The target is the NfeD-like C-terminal domain-containing protein from a Deltaproteobacteria bacterium.

Target sequence: MAIFESLANSLKVLAVGDRVKVTLRPEIGRFPNPMEGQITQKDDSGSFSLKTEHGIIRVSAGDILSITRLTVA

Starting antibody Fv, numbered sequentially along each chain: VH: QVQLVQSGAEVQKPGASVKVSCKASGYTFTLGQMNWVRQATGQGLEWMGWMFIMDGDTGYAQKFQGRVTLTRNTSISTAYMELTSLRSEDTAVYYCATDPPDSDSSGNILYYWGQGTLVTVSS VL: DIQLTQSPSSLSASVGDSVTITCRASQGIYGFLAWYQQRPGKVPEVLIYAASTLASGVPSRFSGSGSGTDFTLTISSLQPEDVATYYCQKTYGIPPTFGQGTRLEIK

A model of the two together, with the target as the first chain:
């Protein structure tokens, strides 16, 4: 599916230092949704850490509906 | 084993400055953040500020803005907190605390704490 | 700034009791709340984060609940070693402020 490949491709090309906007599945209620932050760590599972105004937040790939690289603010 | 080891107790006069160190081990220092919290005797916990270690970006509590400066030396995995223009009400135990980047926790959680550094301000 | 108010400020209870401490935020903070225990003469230690997640090594008699503005910490069989001051902390936004603390004693 083009949508699934688009998300998978986005996760693969994102790098430490990129600023992103992450939209999570609605049932993930423990975080602000959407969130904005800078990627500080990425692992092979597709999970990553974001530096946000709330501190560093660990995001699982399985919780993500969409993710978009942001331009430098 | 994550460990934060702080510098020893300080006695200072009003108007002086103090710089407390916090040496980190057991995790990748540059990928974490460091928080500073103080506690006067018999009082509650008071957050002072934090630094994201990789780029040195900081945030400070409004009460301390202009008097506190956070720095770090990544080559020795050490964070520093400097407080200037000391007053008697700055007498407190000062803690560093962190949530290492590979934990499952989220937000500004203070998962590991240093042992505390007593700073006494008296004439 | 979002304020946290803990209730009660102190309490005294017997070994085996179930006790509840509440923390109220002045604005919604989702589930971004942590609970800390500080035993006399010791450094604070995290008990619970993300409102309800038990930190590693913390006994299962501790539990947390809530979201938005109203949060609780429950100790469901008080033990002598639970004598401490308990703090909530919002981990949503800057500053990540603490509640004023709740002192728990054994009578």
């Amino acid at each position: 599916m083009a949508i699934f490949e688009s998300l998978a491709n986005s996760l693969k090309v994102l790098a430490v230092g990129d600023r992103v906007k992450v939209t999570l599945r609605p049932e993930i209620g423990r975080f602000p949704n959407p969130m904005e932050g800078q990627i500080t760590q990425k692992d092979d599972s597709g999970s990553f850490s974001l530096k946000t105004e709330h501190g560093i937040i660990r995001v699982s790939a399985g919780d993500i509906l969409s993710i978009t690289r942001l331009t430098v603010a | 084993q994550v460990q934060l080891v702080q510098s020893g107790a300080e006695v200072q006069k009003p108007g002086a400055s103090v710089k407390v160190s916090c040496k980190a081990s057991g995790y990748t220092f540059t990928l974490g953040q460091m928080n500073w919290v103080r506690q006067a005797t018999g009082q509650g916990l008071e957050w002072m500020g934090w630094m994201f270690i990789m780029d040195g970006d900081t945030g400070y509590a409004q009460k301390f803005q202009g008097r506190v400066t956070l720095t770090r030396n990544t080559s020795i995995s050490t964070a520093y907190m400097e407080l200037t223009s000391l007053r008697s009400e700055d007498t407190a135990v000062y803690y560093c605390a962190t949530d290492p980047p590979d934990s499952d926790s989220s937000g500004n959680i203070l998962y590991y704490w240093g042992q505390g550094t007593l700073v006494t301000v008296s004439s | 700034d979002i304020q946290l108010t803990q209730s009660p400020s102190s309490l005294s209870a017997s070994v085996g009791d179930s006790v509840t401490i509440t923390c109220r935020a002045s604005q919604g903070i989702y589930g971004f709340l942590a609970w800390y225990q500080q035993r006399p003469g010791k450094v604070p230690e995290v008990l619970i984060y993300a409102a309800s997640t038990l930190a590693s090594g913390v006994p299962s008699r501790f539990s947390g609940s809530g979201s938005g503005t109203d949060f609780t910490l429950t100790i469901s069989s008080l033990q002598p070693e639970d004598v401490a001051t308990y703090y909530c902390q919002k981990t949503y936004g800057i500053p990540p402020t603490f509640g004023q603390g709740t002192r728990l004693e054994i009578k």

All structures and effects described here were computed, with each design judged at its predicted interface, and none was measured.

The first candidate combined heavy-chain D55S and S105R with light-chain I94V. D55 had formed a salt bridge with target K51, while S105 and I94 had only grazed target R58 and E53, respectively. It ranked lower and could not be placed reliably on the target. Losing the salt bridge or bringing arginine near R58 might explain this.

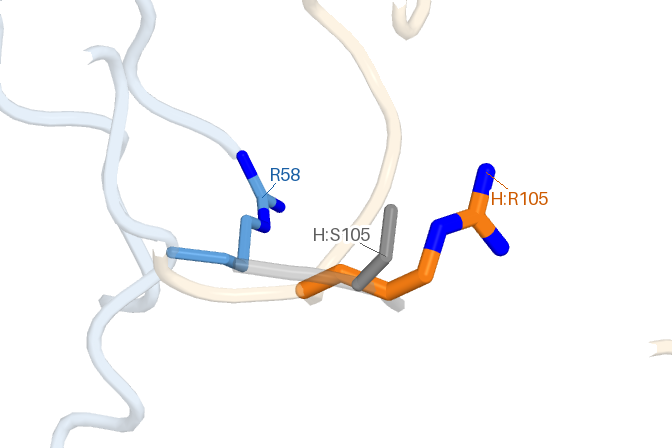
Heavy-chain S105R near target R58, overlaid on the earlier pose, with the old side chain gray, the new one orange and target residues blue. The close-ups each come from a single predicted structure, whose polar contacts are dashed; the text goes by what most predictions agree on, which may be fewer bonds.

Heavy-chain G32F enlarged a CDR-H1 glycine that had brushed target I56. The mutation was predicted to be tolerated, but the template stayed. The ring barely reached target Q41, so its bulk apparently found little use.

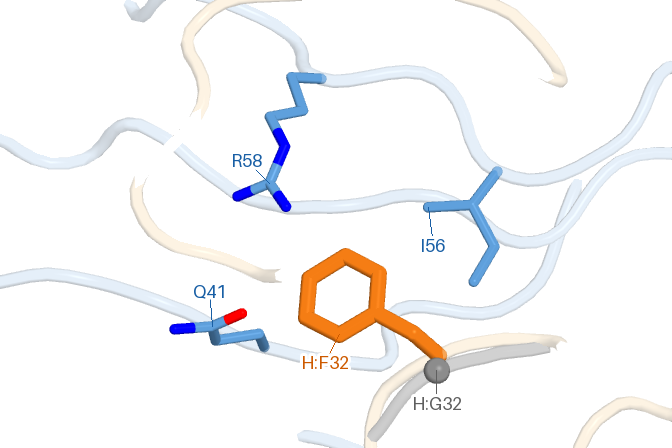
Heavy-chain G32F with target Q41, I56 and R58.

Heavy-chain D55R reversed the charge of a CDR-H2 partner of target K51. Predicted affinity was lower, and the binding mode became uncertain. This single mutation suggested that the charge pair mattered, since arginine would repel the lysine.

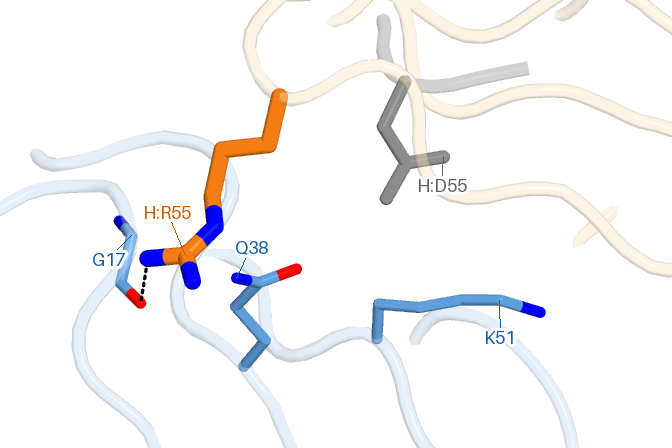
Heavy-chain D55R with target Q38 and K51.

Next came heavy-chain D57W with light-chain Y92R. D57 had packed against target K51 and formed another salt bridge to it, while Y92 had rested on target H54. The result was a predicted loss, with no dependable pose. Removing either the acid or the aromatic ring could have been responsible.

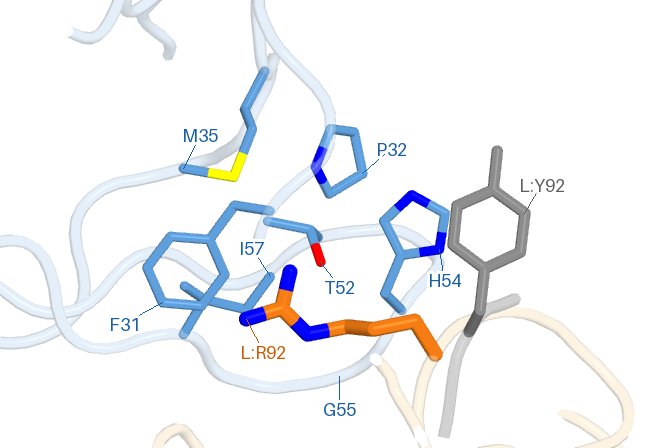
Light-chain Y92R, overlaid on the earlier pose, with target F31, P32 and H54.

Heavy-chain L31K and S103E replaced a leucine lying against target Q41 and a serine at the edge of target R58. This candidate ranked higher and became the template. Both new side chains touched the target only lightly, but heavy-chain Q33 and S105 gained hydrogen bonds to the backbone of target I56 and R58, respectively. Heavy-chain S106 left target F31. The benefit may have come from the loops settling along the target strand.

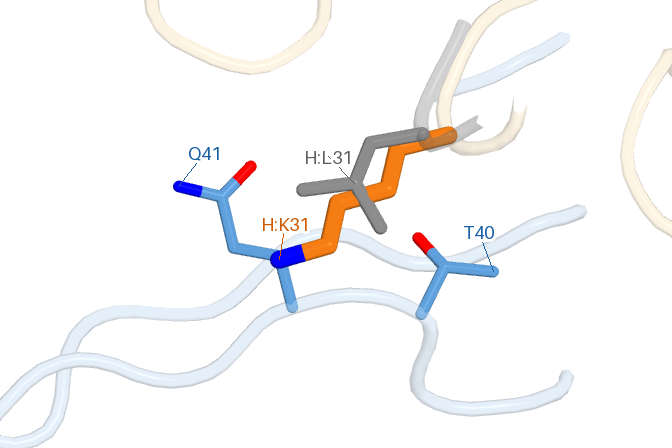
Heavy-chain L31K with target T40 and Q41.

Heavy-chain I53L and D102S were tried with light-chain A50P. I53 had made no lasting contact, D102 had skimmed target Q41, and A50 had skimmed target R30. The predicted effect was positive, and all three were kept. L53 still made no steady contact, but S102 made a backbone hydrogen bond with R58, and P50 packed against R30. Heavy-chain M54 reached target T40, and backbone pairing with target R58 and I56 shifted from heavy-chain S105 and G107 to S106 and N108. This realignment of CDR-H3 plausibly helped, though no mutation could be credited alone.

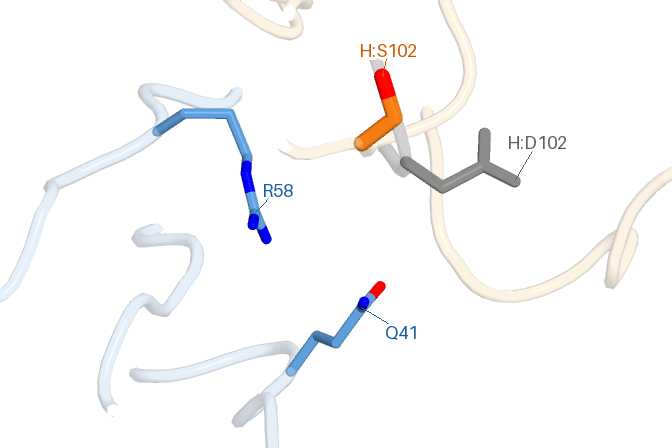
Heavy-chain D102S with target Q41 and R58.

Light-chain Y30R altered a CDR-L1 tyrosine that had lain against target F31 and P32. Predicted affinity fell. Arginine only brushed that loop, and despite some new packing elsewhere, heavy-chain S106 and N108 and light-chain G31 lost backbone hydrogen bonds. A flat ring probably suited this nonpolar patch better than a flexible, charged side chain.

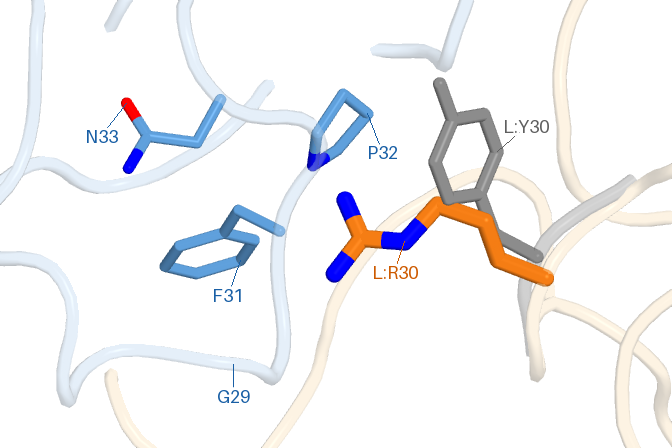
Light-chain Y30R with target G29, F31, P32 and N33, the old binder overlaid on the new pose.

Heavy-chain F52W enlarged the ring that sat against target K51, G55 and I56. It was predicted to be severely damaging, and no trustworthy pose emerged. The space that held phenylalanine may have been too tight for tryptophan.

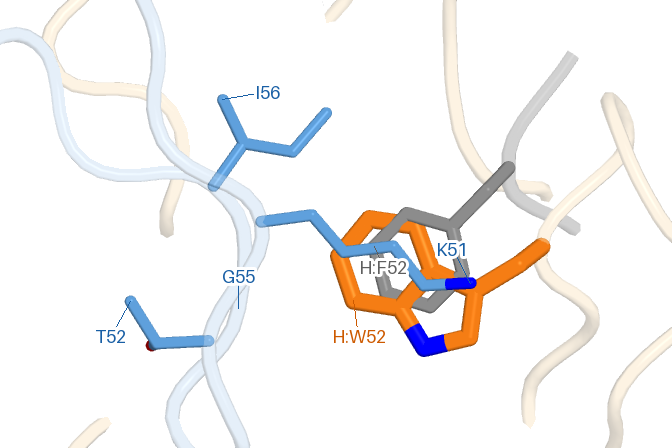
Heavy-chain F52W with target K51, G55 and I56.

Heavy-chain G107A added a methyl group to a CDR-H3 residue in slight contact with target I56. A large predicted loss followed. Alanine kept that slight contact, but neighboring N108 lost its hydrogen bond to the backbone of target H54. The loop probably needed glycine's small size or unusual backbone angles.

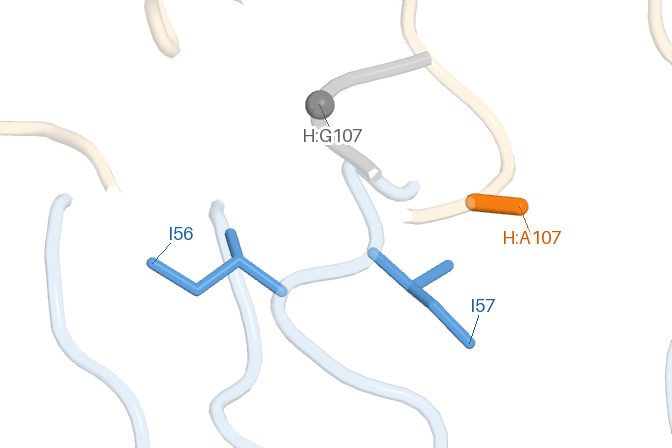
Heavy-chain G107A with target I56 and I57, the old binder overlaid on the new pose.

Another candidate paired heavy-chain D55N with light-chain F32I. D55 had bridged to target K51, and F32 had nestled among target F31, P32, H54 and I57. It ranked far lower and had no convincing placement. Asparagine lacked the charge, and branched isoleucine may have fitted poorly, but their effects could not be separated.

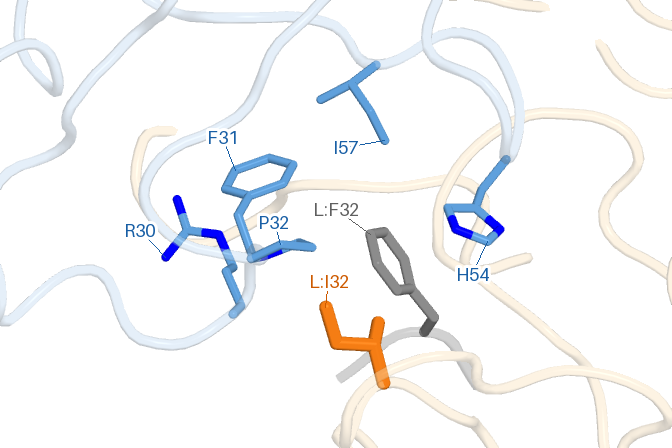
Light-chain F32I with target F31, P32, H54 and I57.

Heavy-chain E103L and G107Y changed residues that had lightly touched the target, the first at S45 and R58 and the second at I56. Predicted affinity was much lower, and the pose was unresolved. Since even alanine had been costly at 107, tyrosine was the likelier cause.

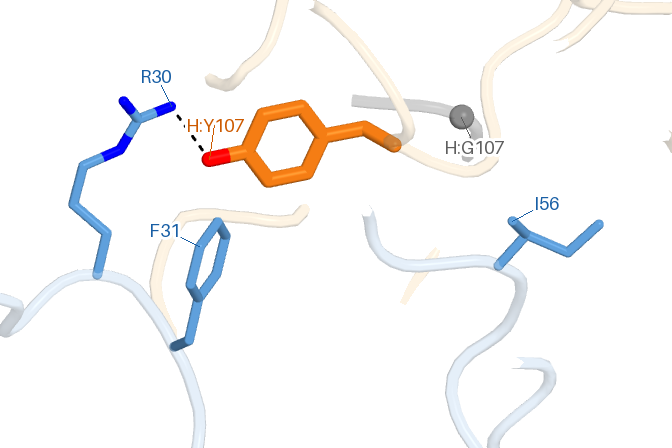
Heavy-chain G107Y with target R30, F31 and I56.

Light-chain F32M returned to the ring lying among target F31, P32, H54 and I57. This was predicted to be advantageous and gave a new template. Methionine kept the packing on F31 and H54, while light-chain Y92 picked up P32, although heavy-chain N108 lost its bond to the H54 backbone. An unbranched, flexible, nonpolar side chain may have let its neighbors fit better.

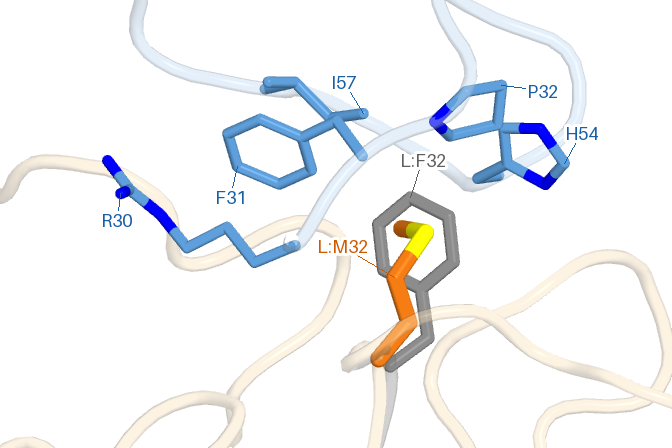
Light-chain F32M with target F31, P32, H54 and I57.

Light-chain Y92L removed the CDR-L3 ring resting on target P32 and H54. The predicted effect was negative. Leucine kept both contacts and heavy-chain S105 gained some, but heavy-chain K31 left target Q41 and Q33 lost its bond to the target I56 backbone. The tyrosine may have helped hold the whole antibody in position.

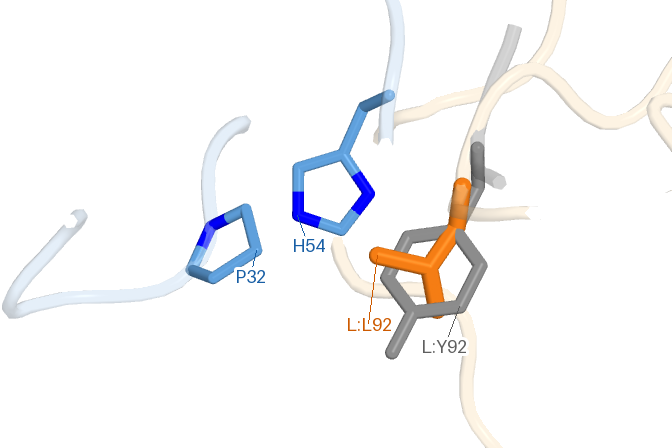
Light-chain Y92L with target P32 and H54.

Heavy-chain E103Y and light-chain T91N replaced residues on the fringes of target R58 and H54, respectively. The ranking was essentially unchanged, and the template stayed. Both contacts remained faint, which suggested permissive positions. Heavy-chain N108 regained its H54 bond and light-chain M32 reached target I57, without evident benefit.

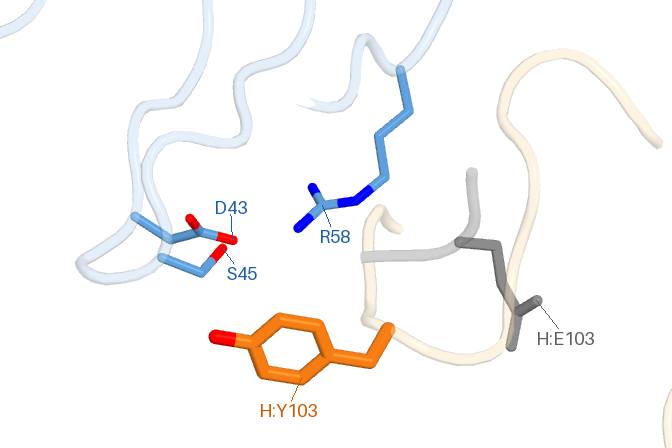
Heavy-chain E103Y with target D43, S45 and R58, the old binder overlaid on the new pose.

Heavy-chain K31L and Q33K came together in CDR-H1. K31 had leaned on target Q41, while Q33 had packed against target I56 and hydrogen-bonded to its backbone. This candidate ranked lower. Both positions kept their packing, but K33 lacked the hydrogen bond, and heavy-chain W50 left target H54. New bonds from heavy-chain P101 and N108 did not compensate. Losing the glutamine was a plausible cause, though it was not tested alone.

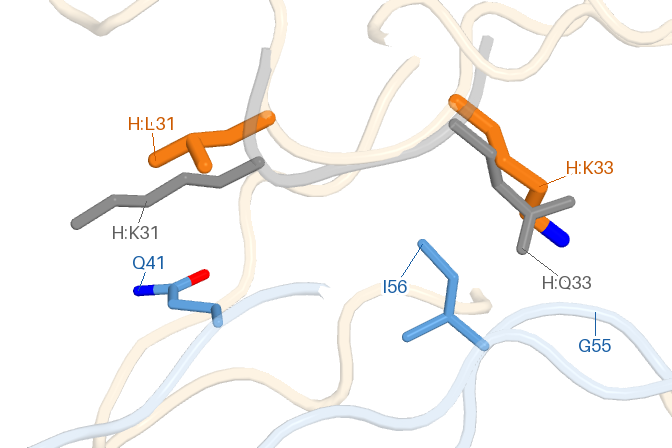
Heavy-chain Q33K and K31L with target Q41, G55 and I56.

Heavy-chain S102A and N108R were combined with light-chain M32Q. In the template, S102 had grazed target R58, N108 had grazed target H54 and I56, and M32 had packed against target F31 and H54. The predicted loss was large, with no reliable pose. Arginine may have crowded the target strand, or polar glutamine may have suited the nonpolar patch poorly.

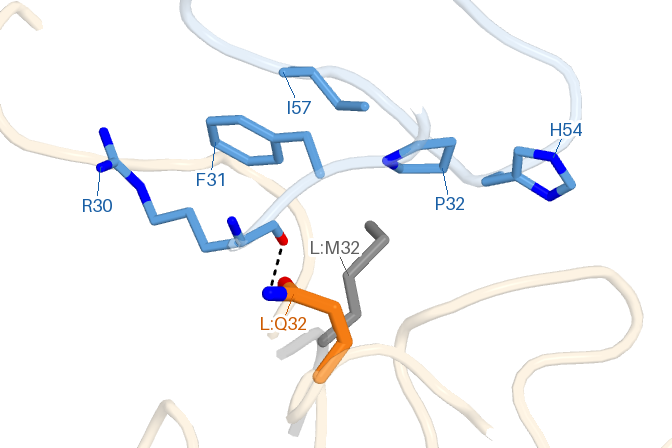
Light-chain M32Q with target F31, P32, H54 and I57.

Heavy-chain D99E lengthened an acid at the base of CDR-H3 that had made no steady target contact. It ranked far lower. Glutamate just reached target I56, which hardly explained the result. The aspartate may have supported the loop's shape.

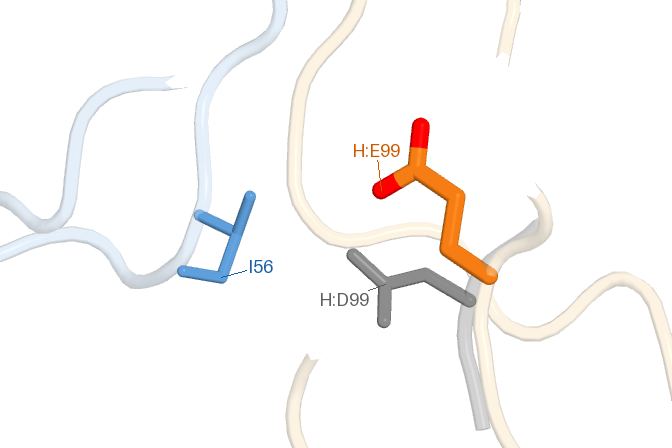
Heavy-chain D99E with target I56.

Light-chain P50L and T91V changed residues that by then only brushed target R30 and H54, respectively. A predicted gain resulted, and both were kept. L50 packed against R30 and target F31, while V91 remained marginal. Light-chain Y30 also reached R30, heavy-chain P101 met target R58, and heavy-chain N108 recovered its H54 bond. Leucine's longer nonpolar reach was the likelier contributor, although it was not isolated.

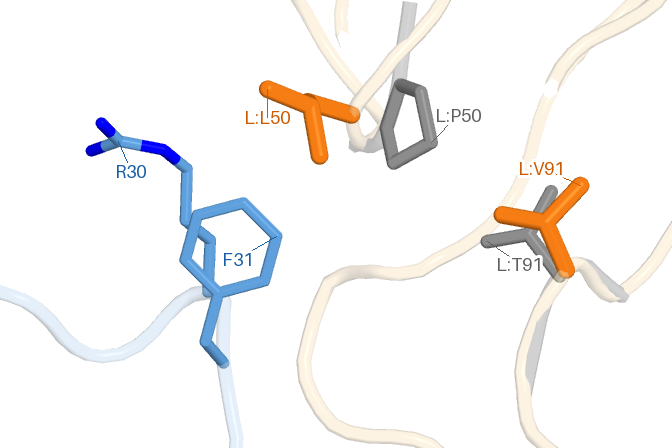
Light-chain P50L and T91V with target R30 and F31.

That candidate was the best overall and ranked far higher than the start, with a confidently predicted interface. It carried heavy-chain L31K, I53L, D102S and S103E, and light-chain F32M, A50L and T91V.

Final sequence: VH: QVQLVQSGAEVQKPGASVKVSCKASGYTFTKGQMNWVRQATGQGLEWMGWMFLMDGDTGYAQKFQGRVTLTRNTSISTAYMELTSLRSEDTAVYYCATDPPSEDSSGNILYYWGQGTLVTVSS VL: DIQLTQSPSSLSASVGDSVTITCRASQGIYGMLAWYQQRPGKVPEVLIYLASTLASGVPSRFSGSGSGTDFTLTISSLQPEDVATYYCQKVYGIPPTFGQGTRLEIK

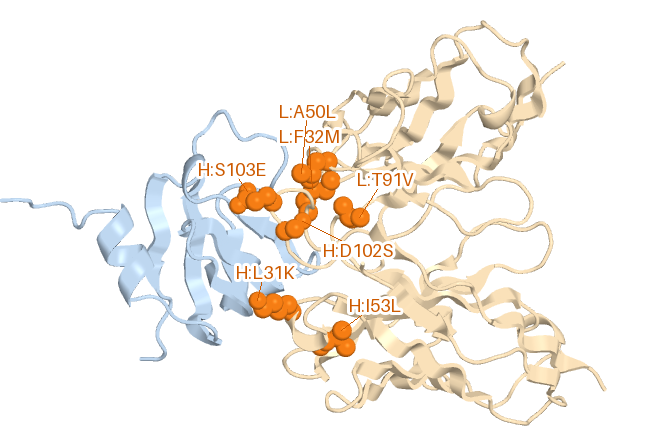
The final complex, with the target pale blue, the binder pale orange and side chains that differ from the start as orange spheres.

The predictions favor a binder that engages three parts of this target. Around target K51, they favor acids at heavy-chain 55 and 57, with phenylalanine rather than tryptophan at 52. Along target H54 to R58, they favor hydrogen bonds to the backbone from heavy-chain Q33, S106 and N108, with G107 and D99 left intact. Over target R30, F31, P32 and H54, they favor light-chain tyrosines at 30 and 92, methionine at 32 and probably leucine at 50.

Heavy-chain 32 and 103 and light-chain 91 appeared more forgiving, and E103 ended near the like-charged target D43, so it need not be ideal. The predictions argue against positive charge facing K51, any added bulk at heavy-chain 107, and charged or polar replacements for the light-chain residues covering F31 and P32.